Antibody Fv design against a DUF4031 domain-containing protein

The target is a DUF4031 domain-containing protein from Actinomycetes.

Target sequence: MTVYVDNARIPARVGRHATTWSHLFADTQDELHAFAARLGLRRSWFQDPVKIGKPFKARPGSRAAENWHYDVTESKRAQAVRLGAVEVSWRDAVAIINARYQAGQGAESEMEKQA

Starting Fv, with heavy (HC) and light (LC) chains each numbered sequentially: VH: DVQLQESGPSLVKPSQTLSLTCSVTGDSINNYAWSWIRKFPGNRLEYMGYVDFLGSTYYNPSLKSRISITRDTSKNQYYLDLNSVTTEDTATYYCANINLNYWGQGTLVTVSA VL: DIVLTQSPATLSVTPGNSVSLSCRASQSIYSLLHWYQQKSHESPRLLIKYASELVSGIPSRFSGSGSGTDFTLSINSVETEDFGMYFCQQRLRPLSTFGGGTKLEIK

Structure prediction before any mutation:
């Protein structure tokens, strides 16, 4: 439903240029991948905490596993916003992901009851 | 500096299609997503829908059977078509970017027999 | 979907006094709320973004507060140019919604 970009702006270099990284994320991975493709981001740039650890991979099903995203430079962040990504503070990003994680925990419990 | 201007008829008869044009200057429409908003006589605002830079459209569910938003990148314009209008569609129509920080001046469209 | 309820519908004030306008969301929208002013015969003007961030060029007598579901726009020492309509808008979803508006008028 919704794609978000935070305001982390972590200092970084891309080639010889100083820039910042912010995080592009969404309500679902499918929405994120579709939007990222429209931005011209490569699928291989996707950051999946279960598959990519720094320093450690997140355990599947954990809250940390929900931190999947693309990193965007300031230029790509601005493009994402112009194209409809919702700007969020870092604190709101954490709250949104927490709420999604907790909703998933409830859905798993309901499926177990029905099985 | 992005500037927007609505144009089109000010009077439309019931059952016809309301068609408006938004002309954009100062930047390419390919760099933004674009919205239509309307304000009813009672000062209520309604977000009608938007078109993204690739031409994909997203409509208010209350309008989606009647609304079409299109664009022409060669003219740097985007358009609103609202089908089967009634007097309830009388409003001031605005074009704006999706972030709503650039707005046109608005155009009053009256639907009357 | 997300409903924004603005109150009061009309607020009468003598210039120089301070006022607060309310916007309440039907579900949490975090801090993803914008405030707009619309004067007669003008297009809406963005005043506050993300609940509390004053837009460049907007007088400092305007301020915003709130998060989650309850939001407030405050105007310290209302001036005659402040009369008009005020709208809140949620930004949690790109297909946005507006509140019903508050009319600020001279007492």
């Amino acid at each position: 439903m919704t794609v978000y970009v935070d305001n982390a702006r972590i200092p970084a270099r891309v080639g010889r240029h100083a820039t910042t990284w912010s995080h592009l994320f969404a309500d679902t991975q499918d929405e994120l991948h579709a939007f990222a493709a429209r931005l011209g981001l490569r699928r291989s740039w996707f950051q999946d905490p279960v598959k990519i650890g720094k320093p450690f991979k997140a355990r599947p099903g954990s809250r940390a596993a929900e931190n999947w995203h693309y990193d965007v430079t300031e230029s790509k962040r601005a493009q994402a916003v112009r194209l409809g990504a919702v700007e969020v503070s870092w604190r709101d990003a954490v709250a949104i992901i927490n709420a999604r994680y907790q909703a998933g925990q409830g859905a798993e419990s309901e499926m177990e009851k029905q099985a | 500096d992005v500037q927007l201007q609505e144009s089109g008829p000010s009077l439309v008869k019931p059952s016809q299609t309301l068609s408006l044009t938004c002309s954009v200057t100062g930047d390419s429409i390919n760099n933004y997503a674009w919205s239509w908003i309307r304000k009813f006589p009672g000062n209520r605002l309604e977000y009608m829908g938007y078109v993204d830079f690739l031409g994909s459209t997203y409509y208010n569910p209350s309008l989606k059977s009647r609304i079409s938003i299109t664009r022409d990148t060669s003219k740097n314009q985007y358009y609103l078509d609202l089908n089967s209008v009634t007097t309830e569609d009388t409003a001031t129509y605005y074009c704006a970017n999706i972030n709503l920080n650039y707005w046109g001046q608005g155009t009053l469209v009256t639907v009357s027999a | 979907d997300i409903v924004l309820t603005q109150s009061p519908a009309t607020l009468s004030v003598t210039p120089g006094n301070s006022v607060s306008l309310s916007c309440r969301a039907s579900q949490s929208i975090y801090s993803l709320l914008h405030w707009y002013q619309q004067k007669s015969h003008e297009s809406p003007r963005l005043l506050i973004k993300y609940a509390s961030e004053l837009v460049s060029g907007i007088p400092s007598r305007f301020s915003g507060s709130g998060s989650g579901t309850d939001f407030t726009l405050s105007i310290n020492s209302v001036e005659t140019e402040d009369f008009g309509m005020y709208f809140c808008q949620q930004r949690l979803r790109p297909l946005s919604t507006f509140g019903g508006g508050t009319k600020l008028e001279i007492k």

All structures and binding effects described here are predicted by computation, not measured.

The first mutant pairs HC N31R in CDR-H1 with LC Y50H in CDR-L2. HC Asn31 makes a backbone hydrogen bond with target Arg82, while LC Tyr50 packs and hydrogen-bonds against target Glu87. The pair is predicted to improve binding and becomes the working design. The swapped sites hardly explain this, since HC Arg31 puts like charge near Arg82 and LC His50 only grazes Glu87. The gain may come from LC Arg93, which now hydrogen-bonds to target Thr2 and Tyr4 and forms a salt bridge with Asp27.

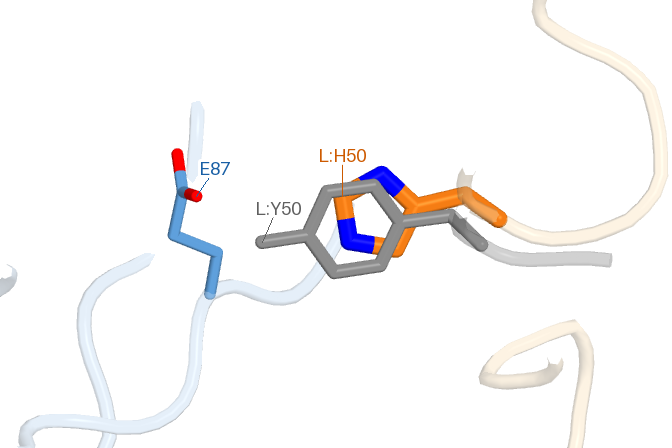
LC Y50H beside target Glu87, with the old side chain gray, the new one orange and target residues blue. In every panel, a dashed line is a polar contact in that particular model; the description keeps to bonds found in a majority of the models.

Next come LC S31Y in CDR-L1 and LC K49Y in the framework. LC Ser31 bonds to target Asp92 through both backbone and side chain; LC Lys49 just brushes Glu87. The mutant underperforms badly in silico. It cannot be placed reliably on the target, so crowding by the added rings is only a guess.

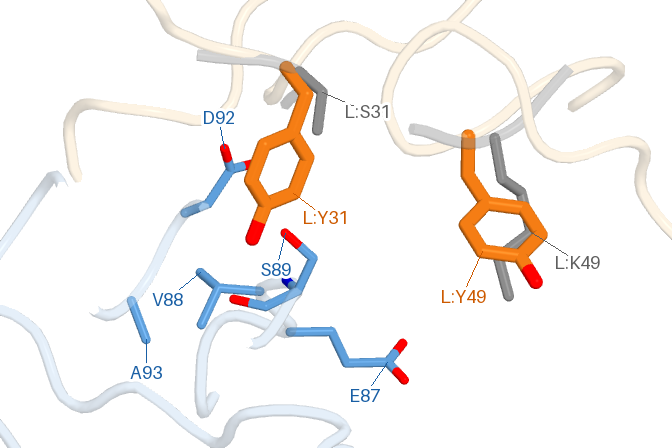
LC S31Y and K49Y, laid onto the earlier pose, near target Glu87 and Asp92.

Another mutant combines LC Y30S, S31Y and R91V. LC Tyr30 lies against the target helix at Asp92, Ala95 and Ile96, LC Ser31 bonds to Asp92, and LC Arg91 in CDR-L3 grazes target Val86. Predicted binding is severely impaired, again with no dependable pose. S31Y is common to both unplaced mutants, which makes it a suspect, though it is not tested alone.

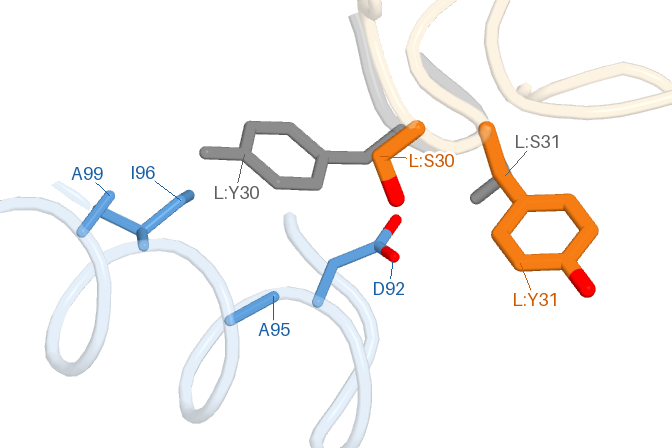
LC Y30S and S31Y, laid onto the earlier pose, near target Asp92, Ala95 and Ile96.

HC Y32R, HC N99K and LC R93F are tried together. HC Tyr32 rests on target Arg82, HC Asn99 in CDR-H3 bonds to the Val81 backbone, and LC Arg93 engages Thr2, Tyr4 and Asp27. In silico, this combination underperforms by a wide margin. All three replacements make only marginal contact, and HC Ala33 loses its backbone bond with Arg82. HC Asp52 gains a salt bridge to target Arg38, apparently too little to offset such scattered losses.

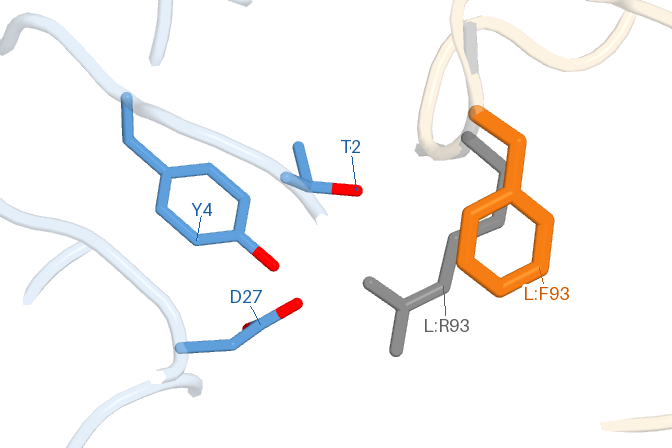
LC R93F near target Thr2, Tyr4 and Asp27.

LC S31N alone replaces the serine that bonds twice to target Asp92. The swap is predicted to impair binding sharply. The asparagine keeps neither bond, and HC Ala33 also loses its bond to target Arg82, suggesting that the whole Fv shifts. Being polar is evidently not enough here; the geometry probably matters.

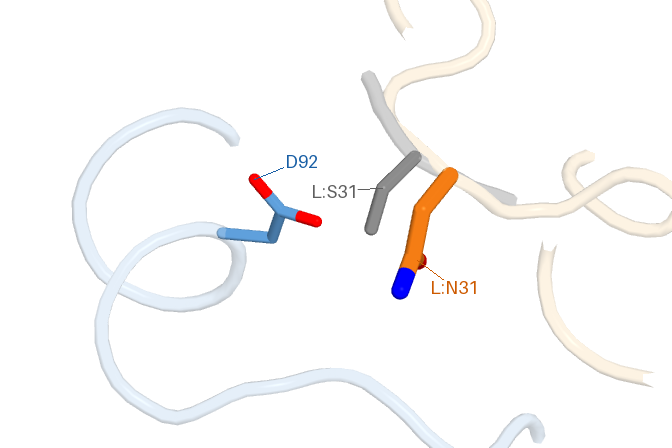
LC S31N beside target Asp92.

HC Y32I changes the CDR-H1 ring that lies on target Arg82. It falls far short of the working design in silico. Isoleucine still packs there, HC Phe53 loses target Phe35, and HC Asp52 gains the Arg38 salt bridge. These contacts hardly explain so large a drop, but a branched aliphatic group cannot offer arginine the cation-pi interaction that a ring can.

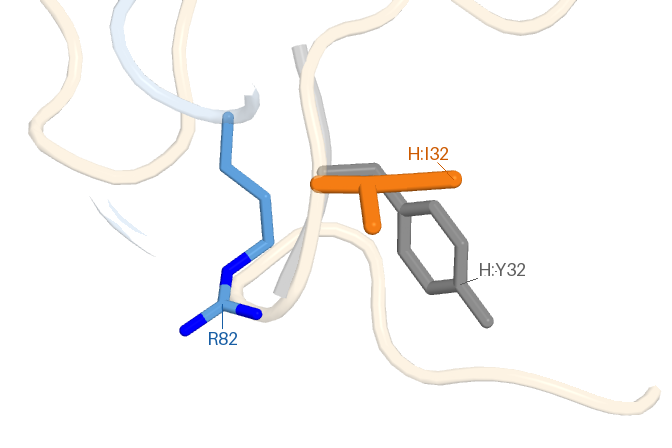
HC Y32I beside target Arg82, with the old binder laid onto the new pose.

In CDR-H2, HC F53N replaces a ring that contacts target Phe35, Arg38 and Leu83. This mutant outperforms the working design in silico and takes its place. The asparagine hydrogen-bonds to Arg38 and still meets Leu83, while HC Asp52 packs on Arg38 and forms the salt bridge. Two polar partners probably suit that arginine well, although LC Arg93 loses its bond to target Tyr4.

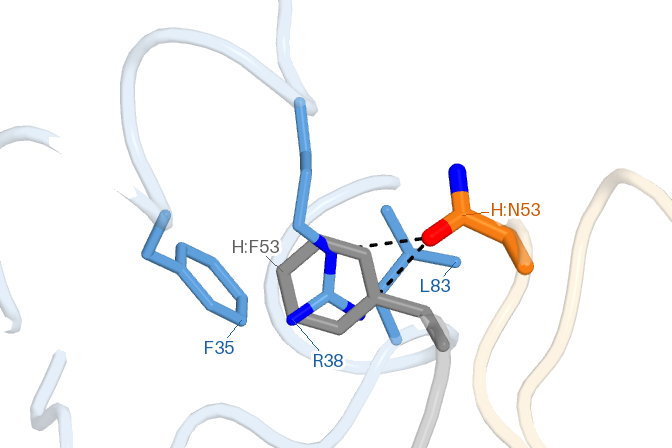
HC F53N among target Phe35, Arg38 and Leu83.

The following mutant carries LC L32M, L92I and R93K. LC Leu32 covers target Val86 and Val88, and LC Leu92 packs on Tyr4 with a backbone bond to Thr2. LC Arg93 now only skims Met1, Thr2 and Asp27. Together the swaps are predicted to impair binding. Methionine retains just Val88, and the isoleucine and lysine scarcely reach the target. Branching close to the backbone at LC position 92 may disturb the Thr2 bond, but that swap is not isolated.

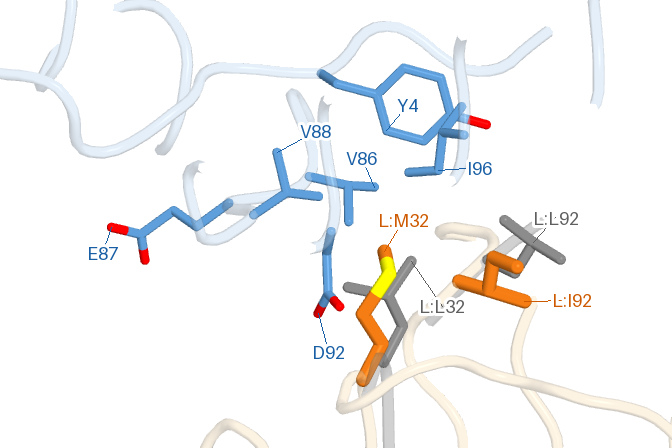
LC L32M and L92I near target Tyr4, Val86 and Val88.

HC Y32F removes the hydroxyl from the ring on target Arg82. Predicted binding is essentially unchanged, and tyrosine stays. Phenylalanine packs on the same residue, which, taken with the isoleucine result, points to the aromatic ring as the useful part.

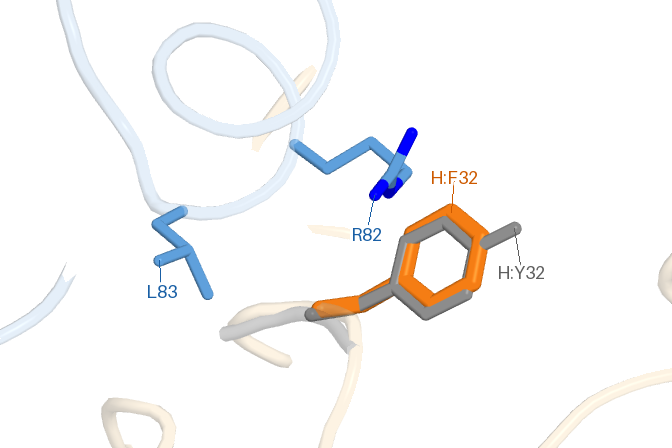
HC Y32F near target Arg82 and Leu83.

HC D52R arrives with LC R93L. HC Asp52 holds the salt bridge to target Arg38, whereas LC Arg93 lightly touches Met1, Thr2 and Asp27. The pair is predicted to impair binding greatly. HC Arg52 reaches target Phe35 but sets positive charge beside Arg38, HC Asn53 loses its hydrogen bond, and the leucine finds no lasting contact. Charge reversal is the likeliest cause, though the two swaps are not separated.

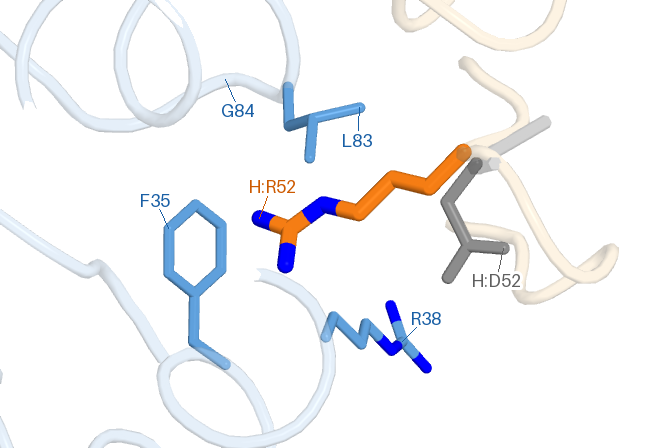
HC D52R near target Phe35, Arg38 and Leu83.

HC L54N, HC I98S and LC P94V alter residues that pack on target Arg38, Gly84 and Met1, respectively. The result underperforms in silico. HC Asn54 still lies against Arg38, but HC Ser98 and LC Val94 make only glancing contacts. Glycine has no side chain to reach across a gap, so shortening its partner plausibly contributes.

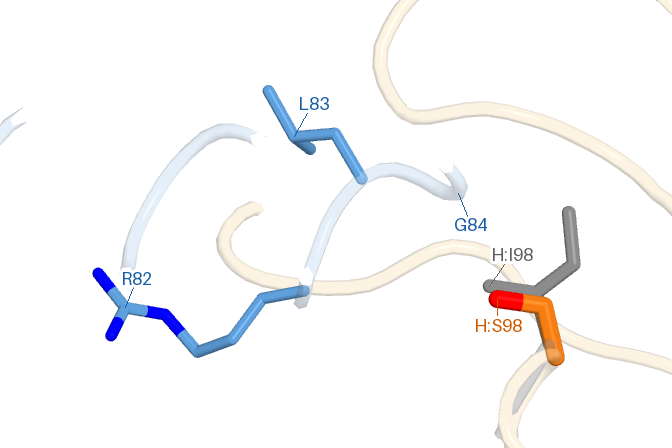
HC I98S near target Arg82, Leu83 and Gly84.

LC S31G and L92Y change the serine bonded to target Asp92 and the leucine that meets Thr2 and Tyr4. The mutant performs about level in silico and is not adopted. Both backbone bonds survive, the tyrosine packs on Tyr4 and Ile96, and LC Arg93 regains its Tyr4 bond. The serine hydroxyl may be dispensable, unless these gains mask its loss.

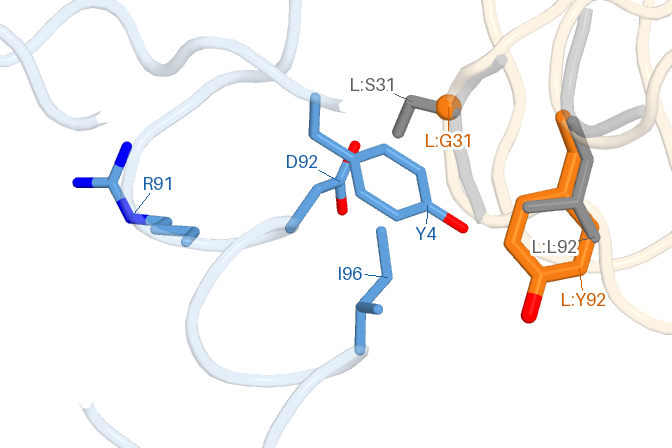
LC L92Y and S31G near target Tyr4, Asp92 and Ile96.

LC L32V is combined with LC A51S in CDR-L2 and LC S96A in CDR-L3. LC Leu32 packs on target Val86 and Val88, while the other two have no regular target contact. These swaps are predicted to improve binding, and all three enter the working design. Valine only brushes the target, the other two remain out of contact, and HC Asn99 gains packing on Val81. The contacts leave the result largely unexplained; the Fv may simply settle more comfortably.

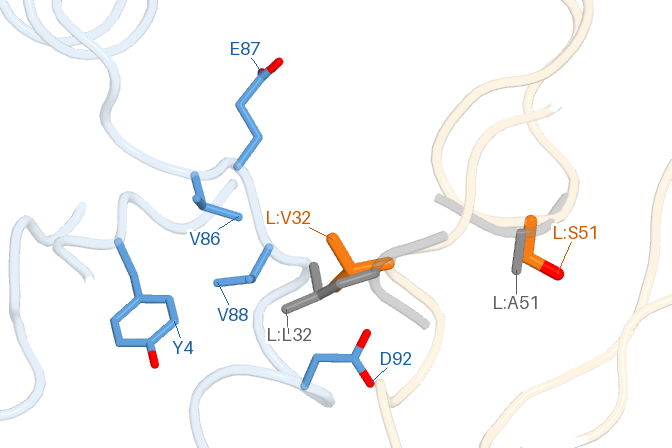
LC L32V and A51S near target Val86, Glu87, Val88 and Asp92.

LC Y30T replaces the ring spanning target Asp92, Ala95 and Ile96. Predicted binding hardly moves, so tyrosine is retained. Threonine packs only on Asp92, and LC His50 loses its packing on Glu87. The ring's broad contact with this helix apparently contributes little.

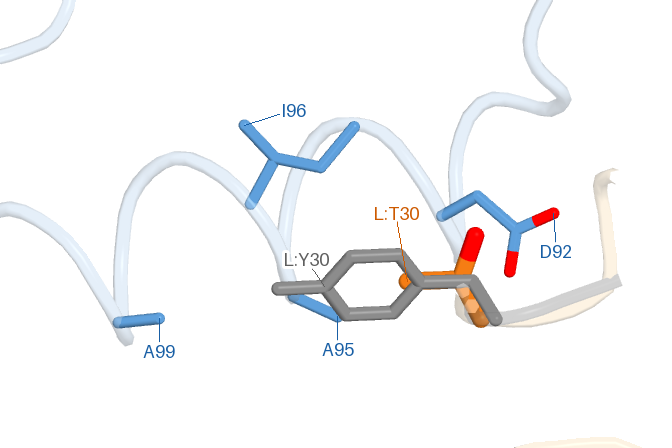
LC Y30T near target Asp92, Ala95 and Ile96.

LC S31R puts arginine in place of the serine bonded to target Asp92. The two designs are comparable in silico, and serine stays. Arginine keeps the backbone bond and adds a salt bridge to Asp92, but it also approaches target Arg91, so attraction and repulsion may cancel. Its tolerance argues against size alone explaining the earlier results here.

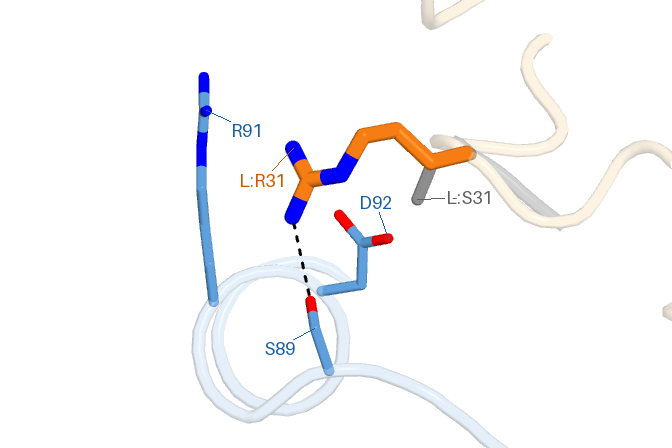
LC S31R near target Ser89, Arg91 and Asp92.

LC R91I changes an arginine that now packs on target Gly84 and hydrogen-bonds to its backbone. The swap is predicted to impair binding. Isoleucine packs on target Val86 instead, and with no side-chain donor it probably cannot make up for the lost bond.

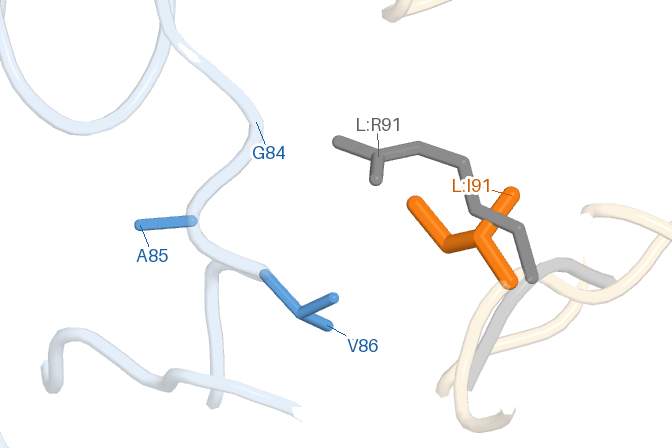
LC R91I near target Gly84, Ala85 and Val86.

LC L92M revisits the leucine against target Thr2 and Tyr4. No real change in binding is predicted, and leucine remains. Methionine preserves both the backbone bond and the packing, as tyrosine did, so several hydrophobic shapes appear to fit.

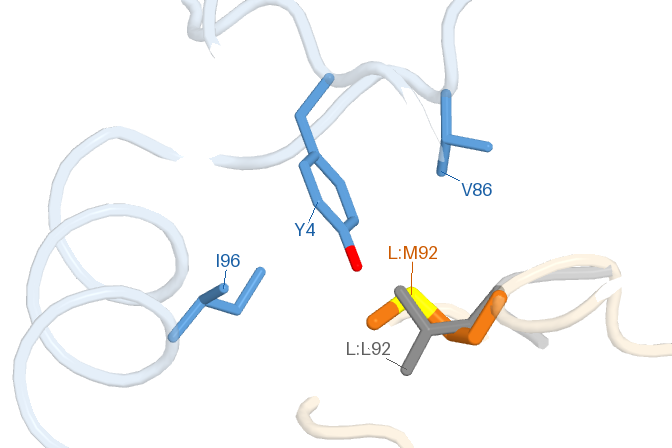
LC L92M near target Tyr4, Val86 and Ile96.

Another combination is HC N53H, HC I98V and LC R93F. HC Asn53 bonds to target Arg38 and packs on Leu83, HC Ile98 covers Gly84, and LC Arg93 again engages Tyr4 and Asp27. It underperforms the working design in silico. Histidine packs on Arg38 and Leu83 without the hydrogen bond, valine scarcely reaches Gly84, and phenylalanine gives up both polar links. Any of these losses could contribute.

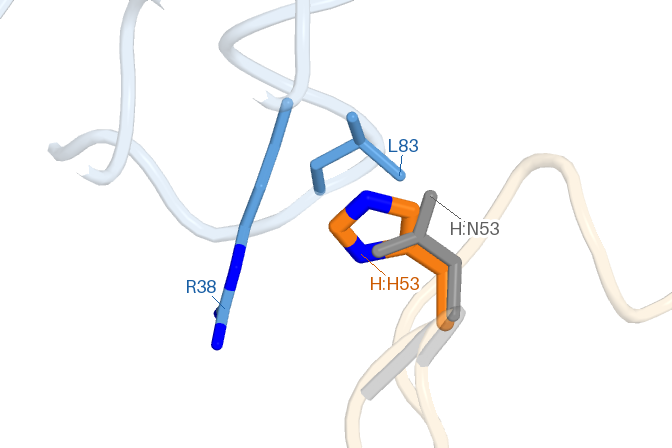
HC N53H beside target Arg38 and Leu83.

The best design overall carries HC N31R and F53N with LC L32V, Y50H, A51S and S96A. It far outperforms the starting Fv in silico, and its interface is modelled with confidence.

Final sequence: VH: DVQLQESGPSLVKPSQTLSLTCSVTGDSINRYAWSWIRKFPGNRLEYMGYVDNLGSTYYNPSLKSRISITRDTSKNQYYLDLNSVTTEDTATYYCANINLNYWGQGTLVTVSA VL: DIVLTQSPATLSVTPGNSVSLSCRASQSIYSVLHWYQQKSHESPRLLIKHSSELVSGIPSRFSGSGSGTDFTLSINSVETEDFGMYFCQQRLRPLATFGGGTKLEIK

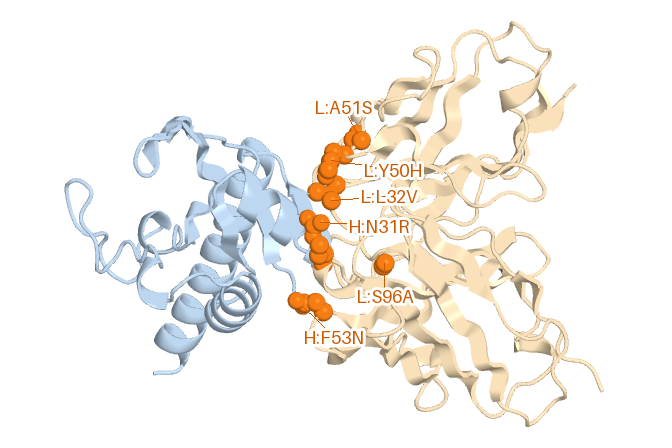
The final complex, with the target pale blue, the binder pale orange and side chains that differ from the start as orange spheres.

On the heavy chain, the predictions favor an aromatic ring at HC 32 against target Arg82, and an acid at HC 52 with asparagine at HC 53 around target Arg38. Target Gly84 appears to want a long hydrogen-bond donor at LC 91 and, less certainly, a full-sized hydrophobic residue at HC 98.

Elsewhere on the light chain, they favor preserving the backbone bonds from LC 31 to target Asp92 and from LC 92 to target Thr2. Serine or arginine serves at the first, leucine or methionine at the second, and glycine and tyrosine respectively are tolerated as a pair. Arginine at LC 93 suits target Tyr4 and Asp27, though it is only ever replaced alongside other swaps, while LC 30 does not need its ring. The predictions argue against asparagine at LC 31 and isoleucine at HC 32 or LC 91. On evidence from combined swaps, they also disfavor tyrosine at LC 31 and positive charge at HC 52.